The target is Putative ATP-dependent zinc protease domain-containing protein, from bacteria.

Target sequence: MLKKKIIGTKEIISIPDLELYDLDVKIDTGADSNALHCDDIFIDEQQIVHFKLLDEIHEAYHGKKISLPLYEMKKVKSSNGEVQHRPSIKVKVDFFGKSYLTVISLTNRSDMKYPMLIGRKFLAKRFLVDVSQEYLTKQTK

Starting minibinder: QELKEISAEEIFKMLKAFLKRKGIKGPNPIVRFKDKNGKTEIWVYANISDEEVEEFLEEVRRRAQ

Predicted structure:
């Protein structure tokens, strides 16, 4: 029987393809998918997603333009019936000593209080969340 | 008269300016280029009406002229 690792409500993740290292993330069991706060999102004829991670959002952000293949464009219906579209990318993330190939939705919402959220699809079958703990990923000694 | 080629990045910048002039708030907009039947389609994902999208696309066409 495999045991799941315990993580807290806030942890650290690295995403080398985005040049993001030791990024603070919220572990959000209320969210279905992972989400990354970014700006200036557009998709060209080759279906490459272009976006920026702005320095003023988080110290790990670098403001450089990033270009990666679009994974999918997901339709999201809000509680008020509005349809929104969110692009996604599929990249390797380094988390708690392991690498995972995972999908991350791209969004620029002024109400997003963390630079990145980790949702249920990533957490399922891998982790248990202890709401009384934080930054267990920093305790690697 | 020939239609000038405008990049996805330029159209995105035009969309941001359009939204600012109109005072439209919401999530940042997304512009997507799609190739369909040898023609480039421009898809706009923003908190705007179909009428506002058409008004914006007229600006794009004028810029491309």
């Amino acid at each position: 029987m495999l045991k799941k690792k315990i993580i807290g409500t806030k942890e650290i993740i690295s995403i080398p393809d985005l040049e993001l290292y030791d990024l603070d993330v919220k572990i959000d069991t209320g969210a279905d998918s992972n989400a990354l706060h970014c700006d200036d999102i557009f998709i060209d004829e080759q279906q490459i997603v272009h976006f920026k991670l702005l320095d003023e959002i988080h110290e790990a952000y670098h403001g450089k333009k990033i270009s990666l293949p679009l994974y999918e464009m997901k339709k999201v219906k809000s509680s008020n019936g509005e349809v929104q579209h969110r692009p996604s990318i599929k990249v390797k993330v380094d988390f708690f000593g392991k690498s995972y190939l995972t999908v991350i939705s791209l969004t620029n919402r002024s109400d997003m209080k963390y630079p990145m959220l980790i949702g249920r699809k990533f957490l399922a079958k891998r982790f248990l969340v202890d709401v009384s703990q934080e930054y267990l990923t920093k305790q690697t000694k | 008269q020939e239609l000038k080629e405008i990049s996805a990045e330029e159209i995105f910048k035009m969309l941001k300016a359009f939204l600012k002039r109109k005072g439209i708030k919401g999530p940042n907009p997304i512009v997507r280029f799609k190739d369909k039947n040898g023609k480039t389609e421009i898809w706009v994902y923003a908190n705007i009406s179909d009428e506002e999208v058409e008004e914006f696309l007229e600006e794009v066409r004028r810029r491309a002229q």

Every structure and outcome here reflects a prediction model's view of the interface, not a laboratory measurement.

Problem: How is predicted binding affected by changing the binder's alanine 8 to leucine?

Solution: Negatively. Ala8, on the first helix, rests against target Phe42 and Asp44. With leucine the model cannot place the binder reliably, perhaps because space there is limited.

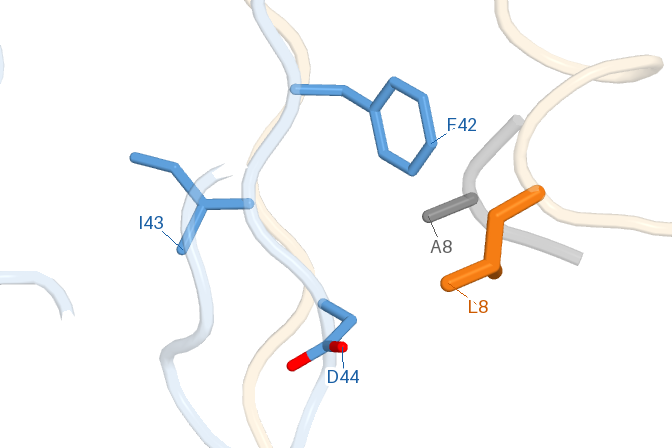
Alanine 8 to leucine, with the old side chain gray, the new one orange, and target Phe42, Ile43 and Asp44 blue. The close-ups each come from a single predicted structure, whose polar contacts are dashed; the text follows the consensus of the predictions, so the two can differ.

Problem: Would arginine 32 to leucine, with tyrosine 45 to isoleucine, hurt the binder's modelled grip?

Solution: Yes, greatly. On the first strand, Arg32 touches target Ile43 and hydrogen-bonds to Gln47; on the second, Tyr45 meets target Met73 and His85. No dependable pose remains, and either edit could be responsible.

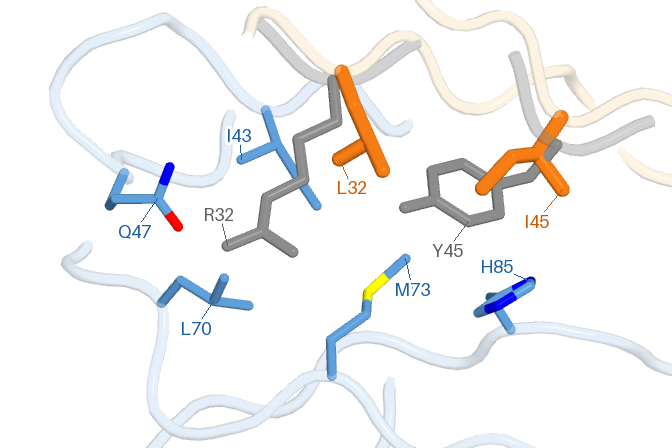
Arginine 32 to leucine and tyrosine 45 to isoleucine, near target Ile43, Gln47, Met73 and His85.

Problem: Say we change the binder's arginine 32 to lysine. Gain, loss, or no real change?

Solution: A predicted loss, with the binder's placement uncertain. Lysine keeps the charge, so arginine's shape or its hydrogen bonding to target Gln47 probably matters.

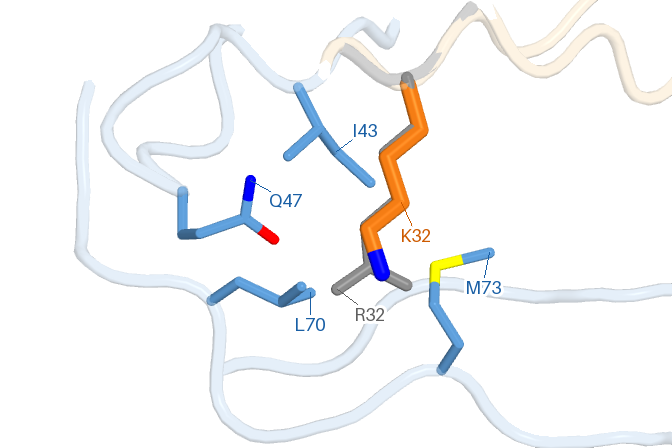
Arginine 32 to lysine, near target Ile43 and Gln47.

Problem: Might phenylalanine 12 to tyrosine, with phenylalanine 33 to leucine, make this a weaker binder?

Solution: Not weaker; predicted to be far stronger, in fact. On the helix, Tyr12 keeps a ring against target Phe42 and adds a hydrogen bond to Asp40, whose carboxylate suits a hydroxyl. Leu33 preserves the strand's backbone bond to target Ile43, and binder Asp35 now reaches target Glu45. Neither edit is tested alone, and both carry forward.

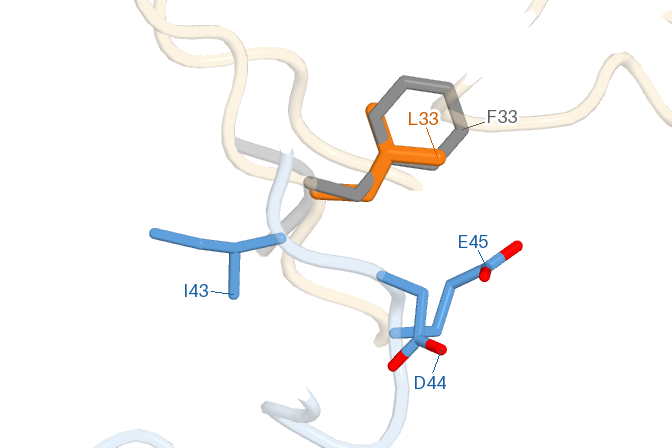
Phenylalanine 33 to leucine, near target Ile43, Asp44 and Glu45.

Problem: Does a variant with glutamate 9 to proline and arginine 32 to aspartate bind less well than the best design so far?

Solution: Yes, far less well in the prediction. Binder Glu9 and Arg32 normally touch target Phe42 and Ile43 respectively, but this variant finds no convincing position. Proline may distort the helix, and aspartate may be repelled by the acidic target surface.

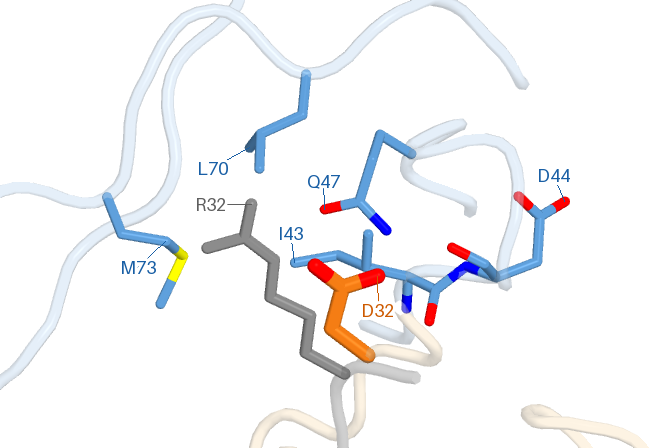
Arginine 32 to aspartate, overlaid on the earlier pose near target Ile43, Asp44 and Gln47.

Problem: How is modelled binding affected by changing the binder's glutamate 9 to leucine?

Solution: Very negatively. Glu9 lies against target Phe42, seemingly a good partner for leucine, yet the pose becomes unreliable. That contact does not explain the loss.

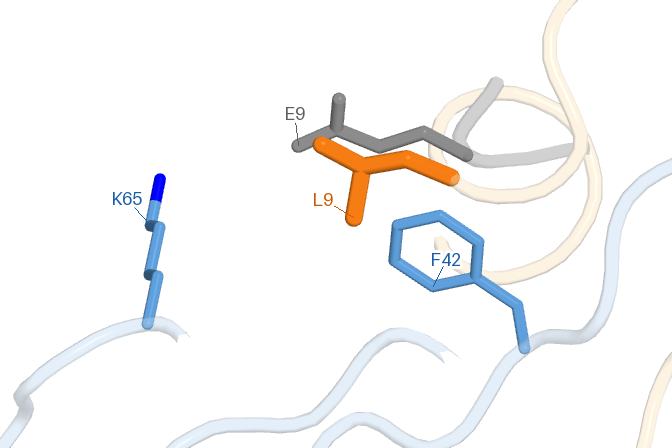
Glutamate 9 to leucine, overlaid on the earlier pose near target Phe42 and Lys65.

Problem: Would tyrosine 12 to arginine, leucine 33 to lysine and asparagine 47 to arginine hurt the binder's grip?

Solution: Yes, predicted binding weakens sharply, and no clear pose emerges. The edits replace Tyr12, bonded to target Asp40; Leu33, against target Asp44 and Glu45; and loop residue Asn47, which grazes target Glu82. Positive charge near acids apparently cannot substitute for fit.

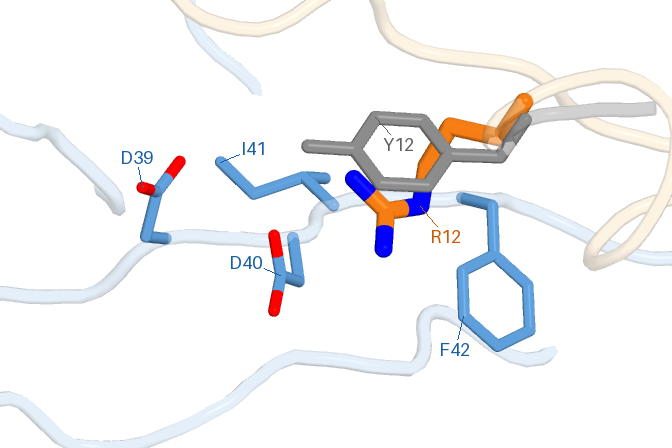
Tyrosine 12 to arginine, overlaid on the earlier pose near target Asp40 and Phe42.

Problem: Say we put asparagine 28 to histidine, isoleucine 30 to leucine and arginine 32 to glycine into the binder. Gain, loss, or no real change?

Solution: A large computed loss. In the loop, His28 gains hydrogen bonds to target Asp39 and Asn108. However, Leu30 loses target Pro87 while keeping Ile41, and Gly32 gives up target Gln47 and scarcely reaches Ile43. The strand's losses plausibly outweigh the loop's gains.

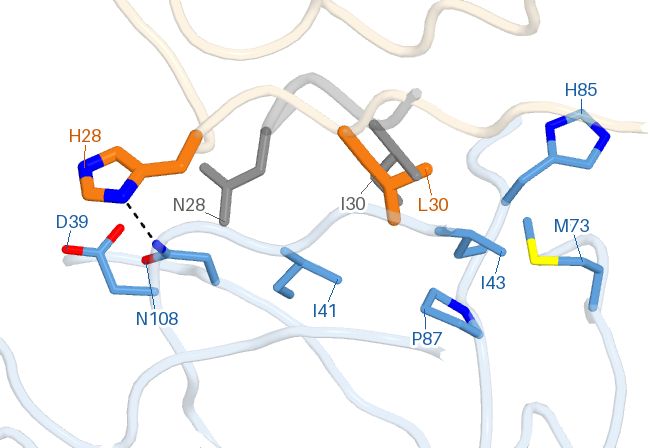
Isoleucine 30 to leucine and asparagine 28 to histidine, near target Asp39, Ile41, Pro87 and Asn108.

Problem: Could you tell me whether glutamate 9 to isoleucine, with leucine 33 to tryptophan, makes a weaker binder?

Solution: Yes, a much weaker one by prediction, with no trustworthy placement. Isoleucine may suit the helix poorly beside target Phe42, or tryptophan may crowd target Asp44 and Glu45; this trial cannot separate them.

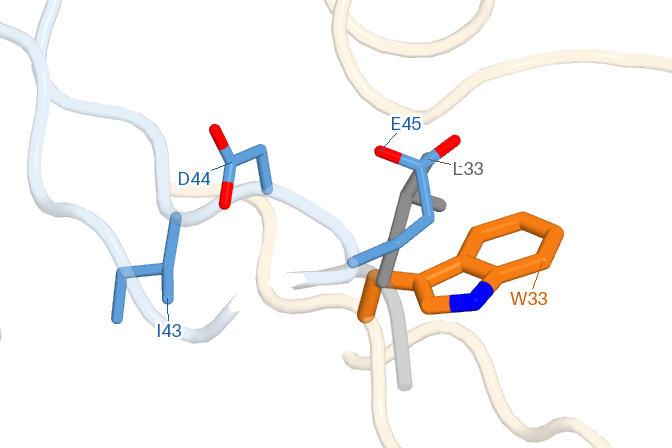
Leucine 33 to tryptophan, near target Ile43, Asp44 and Glu45.

Problem: Does a variant with arginine 32 to phenylalanine and lysine 34 to tyrosine bind less well than the best design so far?

Solution: Yes, less well, as modelled. Binder Phe32 leans on target Ile43 and Gln47 but cannot supply arginine's hydrogen bond. Tyr34, like the lysine, only brushes target Gln47, offering little apparent compensation.

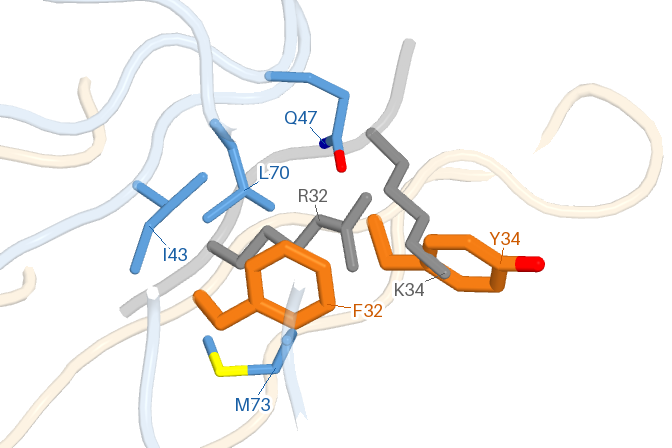
Arginine 32 to phenylalanine and lysine 34 to tyrosine, with target Ile43 and Gln47.

Problem: How is predicted binding affected by changing the binder's lysine 36 to glutamate?

Solution: Positively, and the edit is kept. Neither residue at this strand position touches the target consistently, so contacts do not explain the gain.

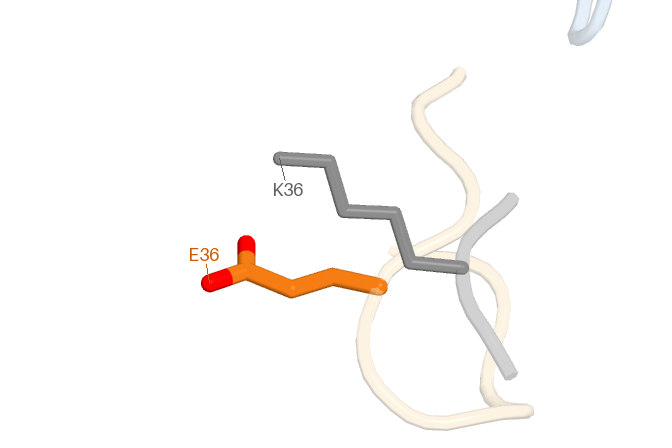
Lysine 36 to glutamate, with no target residue close enough to draw.

Problem: Would proline 29 to leucine, arginine 32 to threonine and leucine 33 to valine hurt the binder's modelled grip?

Solution: Yes, severely. Leu29 meets target Ile41 more fully than proline does, but the pose shifts. Binder Ile30 and Thr32 take over the backbone bonds to target Ile43, Val33 only skims target Glu45, and Tyr12 loses its bonds to target Asp40. The strand appears to slip into a poorer register.

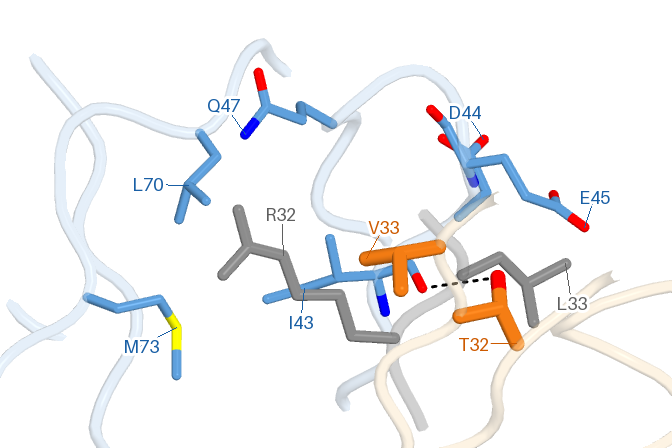
Arginine 32 to threonine and leucine 33 to valine, near target Ile43, Glu45 and Gln47.

Problem: Say we change only the binder's arginine 32 to leucine. Gain, loss, or no real change?

Solution: A predicted loss. Leu32 sits against target Ile43 and Met73, and binder Glu9 gains a salt bridge to target Lys65, but the side chain's hydrogen bond to target Gln47 disappears. Hydrophobic contact alone seems insufficient here.

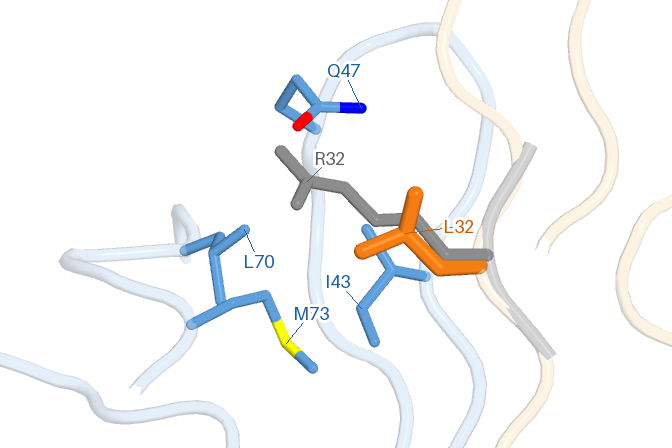
Arginine 32 to leucine, near target Ile43, Gln47 and Met73.

Problem: Might tyrosine 12 to phenylalanine, with asparagine 28 to lysine, make this a weaker binder?

Solution: Yes, far weaker in the model. Phe12 still touches target Asp40 and Phe42, but without a hydroxyl it bonds to neither the side chain nor the backbone of Asp40. Lys28 also drops the hydrogen bond to target Asp39, so both edits may contribute.

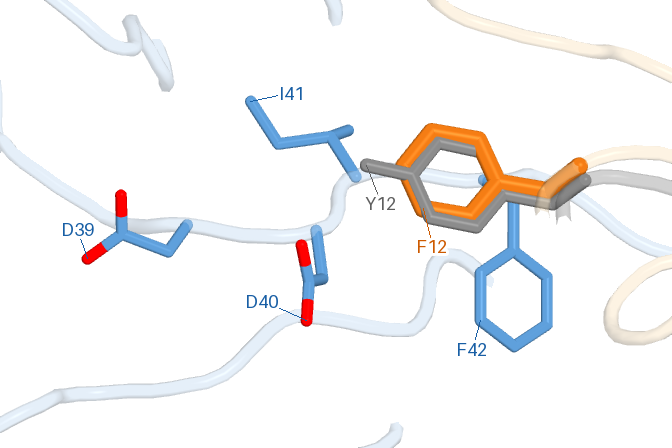
Tyrosine 12 to phenylalanine, near target Asp40 and Phe42.

Problem: Does a variant with tyrosine 12 to phenylalanine and leucine 33 to phenylalanine bind less well than the best design so far?

Solution: Yes, it is predicted to bind far less well. Restoring these starting residues removes the hydrogen bonds to target Asp40 and binder Asp35's contact with target Glu45. Phe33 keeps leucine's contacts, which points toward the hydroxyl without isolating it.

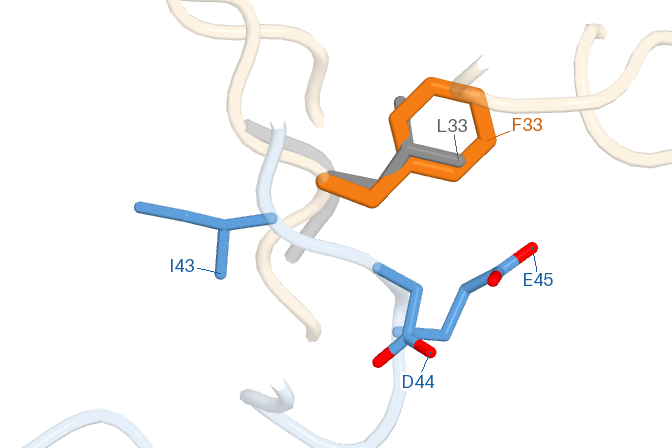
Leucine 33 to phenylalanine, near target Ile43, Asp44 and Glu45.

Problem: How is computed binding affected by changing the binder's alanine 8 to valine, proline 27 to glycine and valine 31 to isoleucine?

Solution: Positively, and all three edits are kept. Val8 touches target Phe42 and Asp44, whereas alanine at this stage reaches only Asp44. Ile31 retains the backbone bond to target Ile43. Gly27 eases away from target Gln84 and may free the loop, as binder Asn28 trades target Asp39 for bonds to the backbone of His85 and Leu106. No single edit can take the credit.

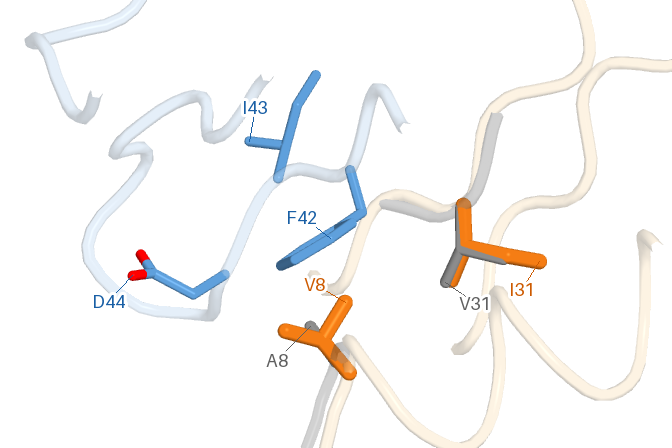
Alanine 8 to valine and valine 31 to isoleucine, near target Phe42, Ile43 and Asp44.

That design is the best overall, with a confidently modelled interface and far better predicted binding than the start: QELKEISVEEIYKMLKAFLKRKGIKGGNPIIRLKDENGKTEIWVYANISDEEVEEFLEEVRRRAQ

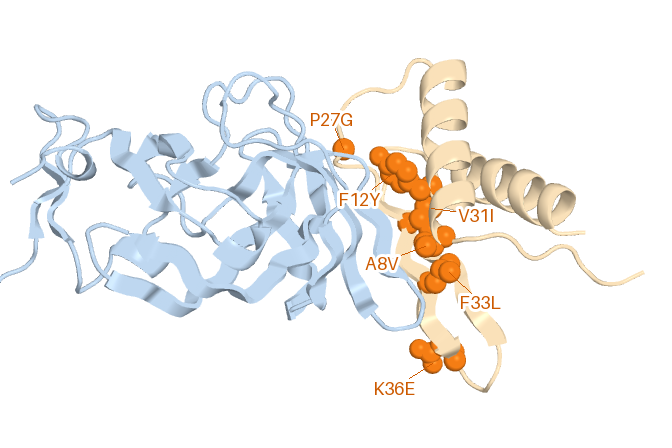
The final complex, with the target pale blue, the binder pale orange, and side chains that differ from the start as orange spheres.

The predictions favor a binder strand that pairs with target Ile43 through the backbone at positions 31 and 33, here isoleucine and leucine. Alongside, binder Ile30 supplies hydrophobic contact with target Ile41 and Pro87, and Tyr45 covers target Met73 and His85. Position 32 favors arginine, which both lies against target Ile43 and hydrogen-bonds to Gln47.

On the binder's helix, the predictions favor a compact residue at 8, glutamate at 9 near target Phe42 and Lys65, and tyrosine at 12, offering its ring to target Phe42 and its hydroxyl to Asp40. Binder Lys16 pairs with target Asp39 and Asp40, while the loop's Asn28 bonds to target backbone. The predictions disfavor leucine at 8 or 9, every tested replacement of Arg32, and combinations that remove Tyr12's hydroxyl or shift the strand pairing.